The target is a bacterial DUF4249 family protein.

Target sequence: MKNAVYVLLGLVLLGAMSSCESKDPAILKVFVRSSSNQLMSGAKVVVIGDQQSNPPTGAFVDTSYTNTSGFTAVDMDQYFDLSGPDNTTGYFDIVVKHNNKIGTGYTRCRVHTTAVETIFLPN

Starting nanobody, numbered sequentially along the chain: QVQLQESGGGLVQAGGSLRLSCAASGSIASDPVMTWYRQAPGKQREWVATMVDDDMKKYASSVEGRFTLSRDNAKNTVYLQMNSLKPEDTAVYYCNLAQGFSSYWGQGTQVTVSS

Backbone model:
């Protein structure tokens, strides 16, 4: 009878996996809404590093599409992992398209933090 | 490995028009982001316009309604049509191409708008 051993082993593995993730990921969550405030699925979202920010953000271009809940969650550790340990903040332009309507935005992202930005499409 | 060449700058009277070109060559991805910047003497370089796609364009408020981006994908060239030019538009105009984690700059083209 070793059912308790299997449960303990499973719990230890889950605990070990949790302790290996000591930091939250950097995420940019972009919601896209119509001018009538409806969440828009399938919108194209392009995130672009602002090389003219102060301090400058490095080059970065990521394209994704909003899901059925009207958002995309962009993994910003792609940027921070390459930008070096001293770069904890970046500035990003956001351009979105849905049904030939364009929206734009601008946000700051930080390591270990979720940034949330909502882009409204024009009429 | 990307090379950019700007052209189309020059001297024009206020109210006039110019069309700038930024021709790209080399290993260009399918969806590069192309941006125009400008720098007047003694000033910081400022953003002018960004082209993500034929229908995904963004303009600085100082130029919106006067400047228009377009491109010719067959030539890998982006154009900046500049109308209703003002003396404050006088600057060296630079294009930038960003793709993935890399960016590339042209040498710049001078635009001078006389009053």

Structures and outcomes here are computed, not measured, with each swap judged by how a prediction model rates the interface.

## Round 1: Thr50

Problem: What does p.Thr50Ser, in the nanobody's CDR2, do to the starting design?

Solution: It is expected to help, and this variant becomes the incumbent, the design that later swaps build on. Threonine only grazes the target's Ile48, and serine, a methyl group smaller, has no steady target contact. The contacts don't explain the gain.

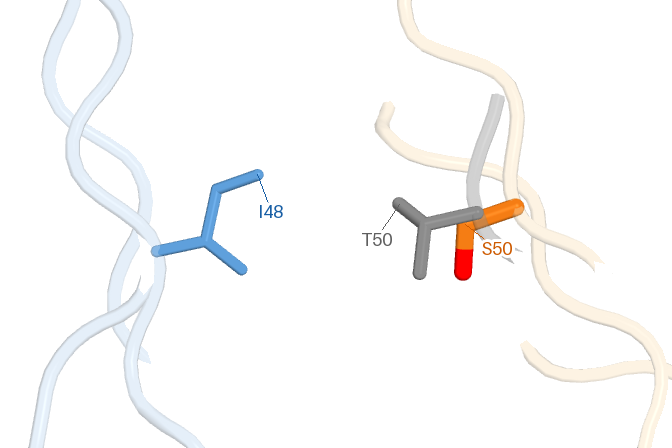
The p.Thr50Ser swap beside target Ile48, with the old side chain gray, the new one orange and the target blue. The close-ups each come from a single predicted structure, whose polar contacts are dashed; some don't hold up in repeat predictions, and the text doesn't count them.

## Round 2: Val33

Problem: How does p.Val33Met fare in CDR1?

Solution: It scores far below the incumbent. Both side chains lie against target Ile48 and Val61, but contacts shift elsewhere. Binder Trp47 replaces Tyr37 against target Gln52, and binder Met56 loses target Lys44 and Val96. The longer side chain may be nudging the nanobody out of position.

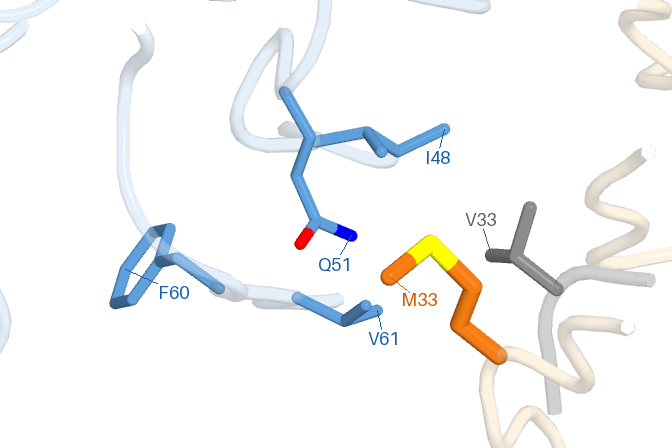
The p.Val33Met swap with target Ile48, Gln51, Phe60 and Val61.

## Round 3: Asp55

Problem: What happens when p.Asp55Asn removes a charge from CDR2?

Solution: Predicted binding is much weaker. Aspartate rests against target Lys97 and forms a salt bridge with it, while the asparagine variant cannot be placed reliably. The two residues are similar in size, so the charge probably matters in this design.

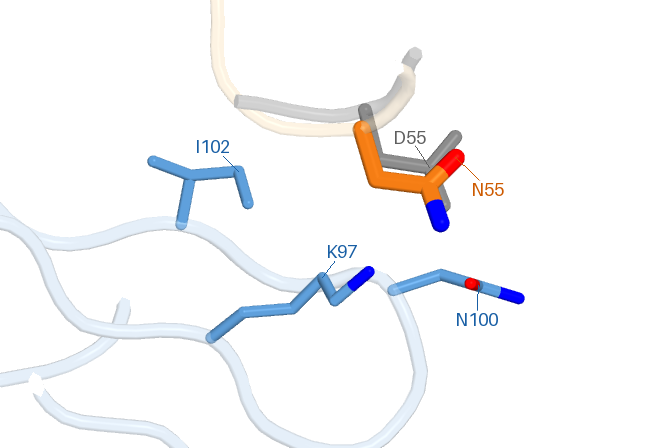
The p.Asp55Asn variant overlaid on the earlier pose, near target Lys97 and Ile102.

## Round 4: Gly100

Problem: What comes of adding a side chain in CDR3 with p.Gly100Met?

Solution: The variant comes out behind in the prediction. Either residue makes a backbone-to-backbone hydrogen bond with Val61, on a target strand. Methionine adds no contact and restricts the backbone more than glycine does, but the contacts show no clear cause for the loss.

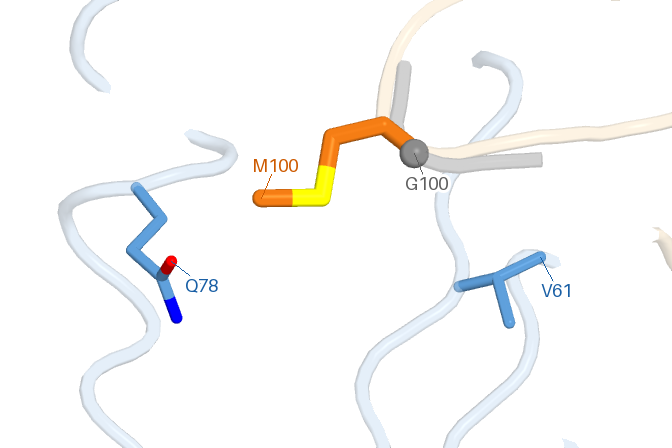
The p.Gly100Met swap with target Val61 and Gln78.

## Round 5: Met56 and Ser103

Problem: How do p.Met56Leu in CDR2 and p.Ser103Arg in CDR3 fare together?

Solution: They are expected to hurt badly. In the incumbent, Met56 nestles among target Lys44, Val95, Val96, Lys97 and Ile102, and Ser103 hydrogen-bonds to target Gln51. The variant has no dependable placement. Branched leucine or long, charged arginine could each disturb the fit, and the pair doesn't tell us which.

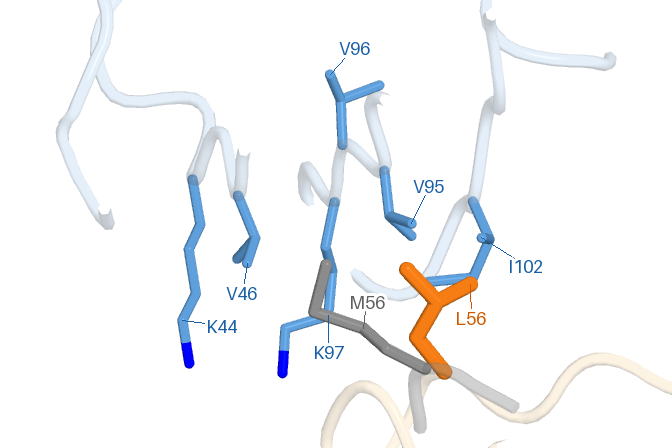
The p.Met56Leu swap overlaid on the earlier pose, among target Lys44, Val95, Val96, Lys97 and Ile102.

## Round 6: Met56

Problem: What about an aromatic ring in CDR2, through p.Met56Phe alone?

Solution: This scores far below the incumbent. Of methionine's broad patch on the target's strands, phenylalanine keeps only Val95. A flexible chain can apparently follow this surface in a way that a rigid ring cannot, though both are hydrophobic.

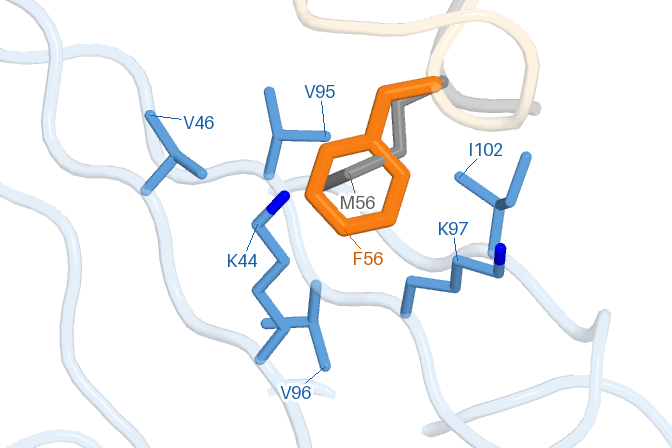
The p.Met56Phe swap with target Lys44, Val95, Val96, Lys97 and Ile102.

## Round 7: Ala98

Problem: How does CDR3 respond to p.Ala98Trp?

Solution: Predicted binding is far weaker. Alanine only brushes target Gln51 and Val61, which suggests spare room, yet the tryptophan variant finds no convincing position on the target. Its fused rings may be too large or too rigid for the space.

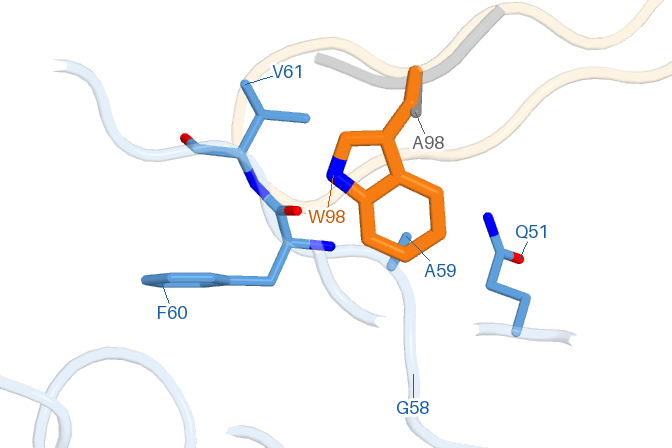
The p.Ala98Trp variant overlaid on the earlier pose, beside target Gln51, Ala59, Phe60 and Val61.

## Round 8: Ala98 again

Problem: How does the same position respond to p.Ala98Met?

Solution: It comes out ahead in the prediction and joins Ser50 in the incumbent. Methionine turns alanine's light touch into close contact with target Gln51, Ala59, Phe60 and Val61. Its unbranched chain plausibly bends to fill a space that alanine leaves empty and tryptophan cannot fit.

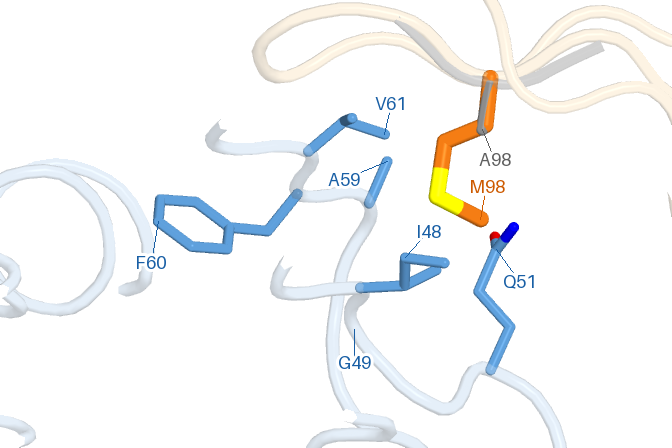
The p.Ala98Met swap with target Gln51, Ala59, Phe60 and Val61.

## Round 9: Val52 and Lys58

Problem: What do p.Val52Leu and p.Lys58Val do together in CDR2?

Solution: Predicted binding is stronger, and both enter the incumbent. Val52 leans on target Val46, whereas leucine also reaches Ile48 and Val95. At binder position 58, lysine's contact with target Thr104 gives way to glancing contacts with Val95, Ile102 and Thr104.

Nearby, binder Met56 gains target Val46, while binder Asp55 loses its close contact and salt bridge with target Lys97. Better coverage of the hydrophobic strands may outweigh that loss, though neither swap can take the credit alone.

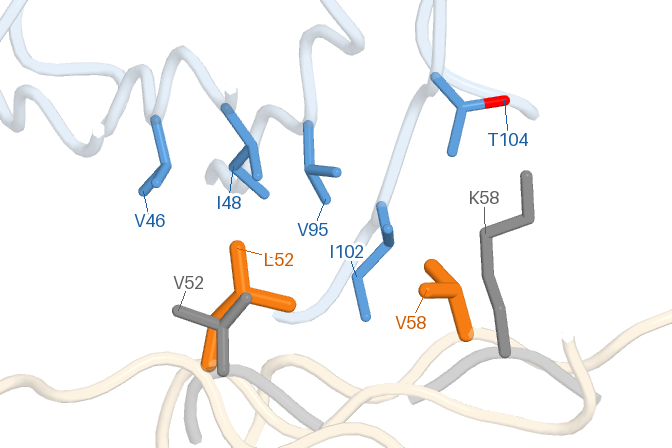
The p.Val52Leu and p.Lys58Val swaps with target Val46, Ile48, Val95, Ile102 and Thr104.

## Round 10: Met98

Problem: Where does p.Met98Tyr, in CDR3, leave the design?

Solution: It falls far behind in the prediction. Tyrosine keeps target Gln51, Ala59 and Val61, adds Ile48, and hydrogen-bonds to Gln51 and the Gly49 backbone, but gives up Phe60. Binder Val33 loses target Ile48, and binder Asp53 loses the salt bridge it makes to target Lys97 in the incumbent, although binder Asp55 regains contact there. The new hydrogen bonds seem unable to pay for a ring that unsettles its neighbours.

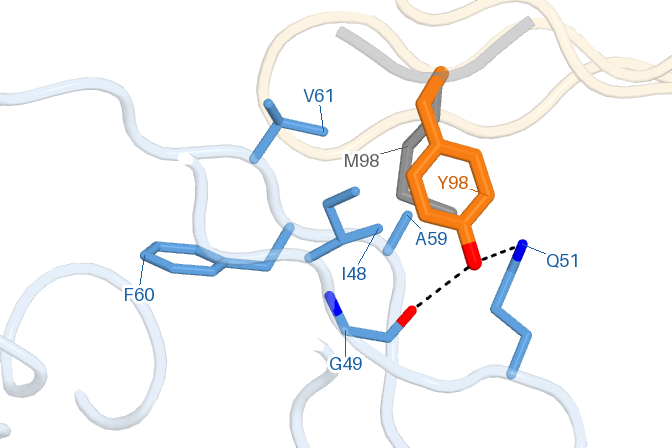
The p.Met98Tyr swap with target Ile48, Gly49, Gln51, Ala59, Phe60 and Val61.

## Round 11: Asp55 and Ser103

Problem: What is the effect of pairing p.Asp55Asn in CDR2 with p.Ser103Arg in CDR3?

Solution: The pair scores far below the incumbent. Asp55 now only skims target Lys97 and Ile102, while Ser103 still hydrogen-bonds to target Gln51. The variant's placement is too uncertain to read contacts from. Asparagine was costly by itself in an earlier design, but arginine has no solo test, so the blame cannot be divided.

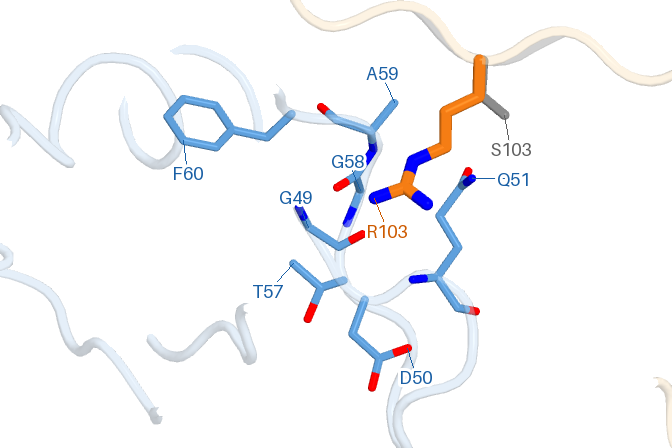
The p.Ser103Arg swap overlaid on the earlier pose, near target Asp50, Gln51 and Ala59.

## Round 12: Asp31 and Gln99

Problem: How do p.Asp31Tyr in CDR1 and p.Gln99Leu in CDR3 compare with the incumbent?

Solution: Together they are expected to hurt. Asp31 lightly touches target Lys44, as Gln99 does target Val61, and neither replacement holds a steady contact. The salt bridge to target Lys97 also passes from binder Asp53 to Asp55. The added hydrophobic surface appears to find no partner.

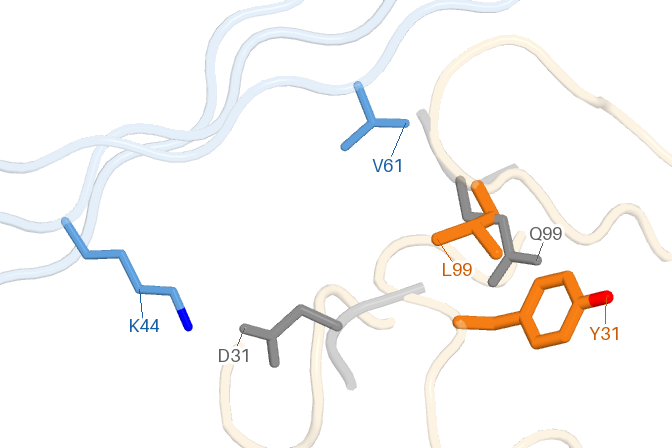
The p.Gln99Leu and p.Asp31Tyr swaps with target Lys44 and Val61.

## Round 13: Ser102

Problem: What follows from removing a CDR3 hydroxyl with p.Ser102Ala?

Solution: Predicted binding is about the same, and the incumbent stays. Serine and alanine both just brush Ala59 in a target loop, so the hydroxyl probably contributes little to the interface.

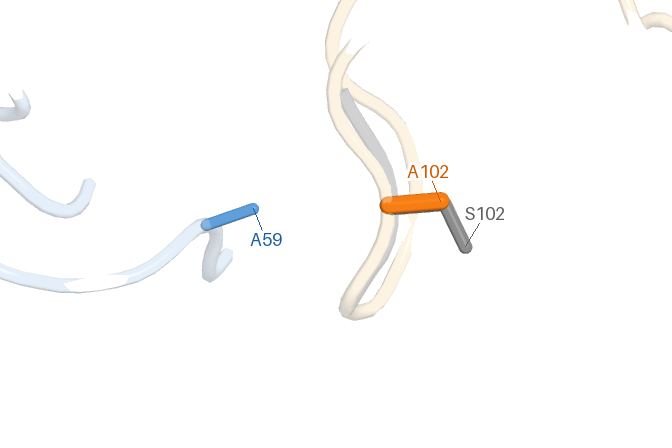
The p.Ser102Ala swap beside target Ala59.

## Round 14: Gly100 again

Problem: How does p.Gly100Met fare in the present incumbent's CDR3?

Solution: This time it scores roughly level, and glycine is kept. The backbone hydrogen bond to target Val61 again survives, with nothing added by the side chain. The contacts don't explain the difference from round 4, but a swap's cost can evidently depend on the surrounding sequence.

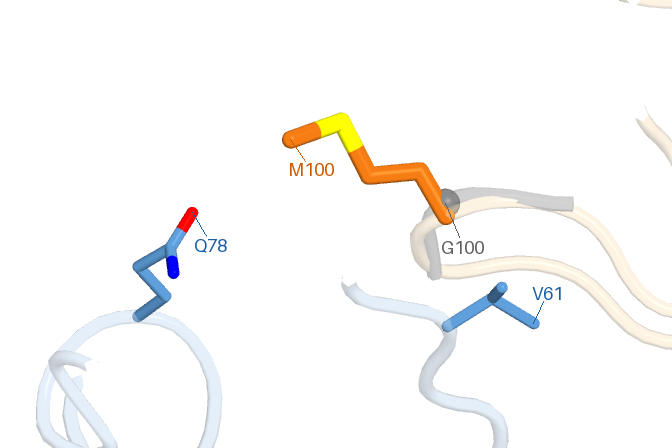
The p.Gly100Met swap near target Val61 and Gln78.

## Round 15: Phe101

Problem: What does adding a hydroxyl through p.Phe101Tyr do in CDR3?

Solution: The prediction hardly moves, so phenylalanine stays. Both rings sit against the target's strand residue Phe60 and helix residues Gln78 and Leu82. Tyrosine adds a hydrogen bond to Gln78 without evident benefit, perhaps because it only replaces bonds to water.

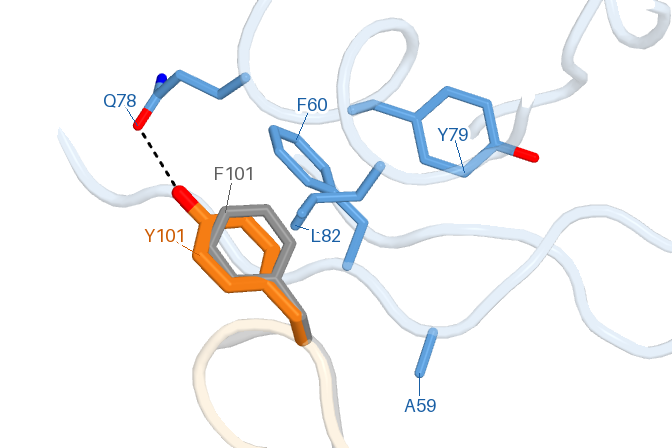
The p.Phe101Tyr swap with target Phe60, Gln78 and Leu82.

## Round 16: Asp31

Problem: What does p.Asp31Tyr do by itself in CDR1?

Solution: It comes out about even in the prediction and is not kept. Aspartate's faint contact with target Lys44 disappears, and tyrosine finds no lasting substitute. This suggests that the loss in round 12 comes from p.Gln99Leu, alone or in combination.

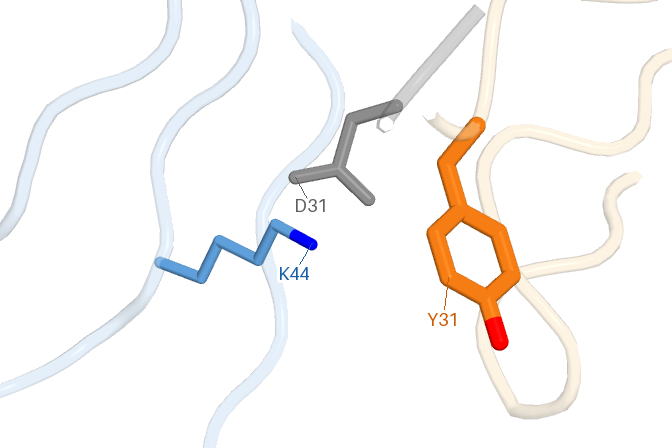
The p.Asp31Tyr swap beside target Lys44.

## Round 17: Val33 again

Problem: How does CDR1 take to p.Val33Phe?

Solution: Predicted binding is much weaker. Valine touches target Ile48 and Val61, but phenylalanine keeps only Ile48, and binder Leu52 loses its own contact with that residue. Together with the methionine result, this points to a snug site with little room for a larger side chain.

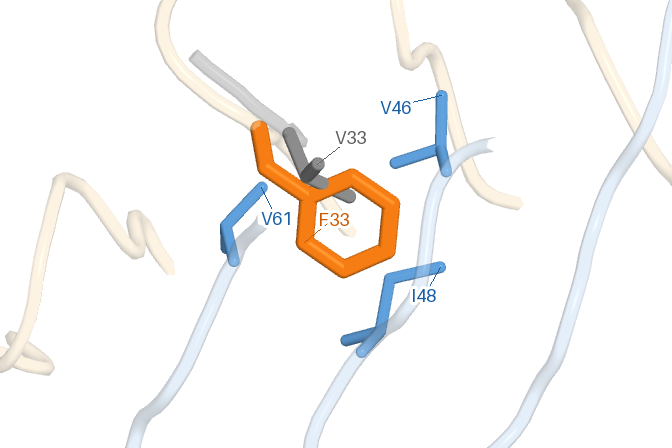
The p.Val33Phe swap with target Val46, Ile48 and Val61.

## Round 18: Phe101 again

Problem: What happens when p.Phe101Arg puts a charge in CDR3?

Solution: It scores far below the incumbent. Arginine trades the ring's contacts with target Phe60, Gln78 and Leu82 for hydrogen bonds to the backbone of Gln78 and Tyr79. Binder Val33 also loses target Ile48, and target Lys97 switches from binder Asp53 to Asp55. Since tyrosine is tolerated, the aromatic ring is probably what this site needs.

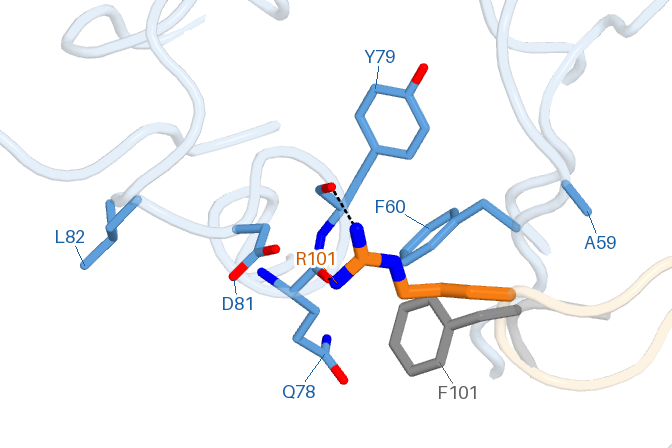
The p.Phe101Arg swap with target Phe60, Gln78, Tyr79 and Leu82.

## What the predictions favor

The best design is the incumbent from round 9, carrying p.Thr50Ser, p.Val52Leu, p.Lys58Val and p.Ala98Met. Its interface is modelled with confidence, and its predicted binding is far stronger than the starting design's.

Final sequence: QVQLQESGGGLVQAGGSLRLSCAASGSIASDPVMTWYRQAPGKQREWVASMLDDDMKVYASSVEGRFTLSRDNAKNTVYLQMNSLKPEDTAVYYCNLMQGFSSYWGQGTQVTVSS

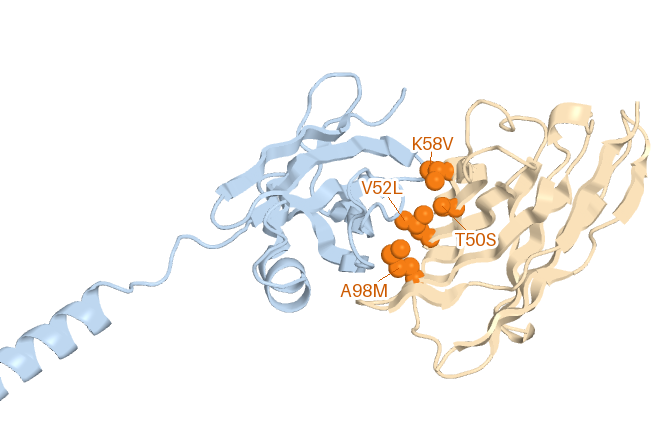
The final complex, with the target pale blue, the binder pale orange and the side chains that differ from the start as orange spheres.

The predictions favor closely fitted hydrophobic side chains along the target's strands. On the binder, that means compact Val33 against target Ile48 and Val61, flexible Met56 across the patch around target Val95, and Met98 reaching target Gln51, Ala59, Phe60 and Val61. Leu52, covering target Val46, Ile48 and Val95, is favored together with Val58, and serine is preferred to threonine at binder position 50. Position 101 calls for phenylalanine or tyrosine against target Phe60 and the helix.

Around these, the best design keeps its polar links: binder Asp53 to target Lys44 and Lys97, the Gly100 backbone to target Val61, and Ser103 to target Gln51, with framework Tyr37 and Arg45 meeting target Gln52. Binder Asp55 is safest left acidic, even though its final contacts are faint.

The swaps to avoid are bulkier residues at binder position 33, aromatic rings at 56 or 98, and arginine at 101. Leu56, Leu99 and Arg103 are suspect, though seen only in pairs. In these predictions, extra hydrogen bonds do not make up for a disturbed hydrophobic fit.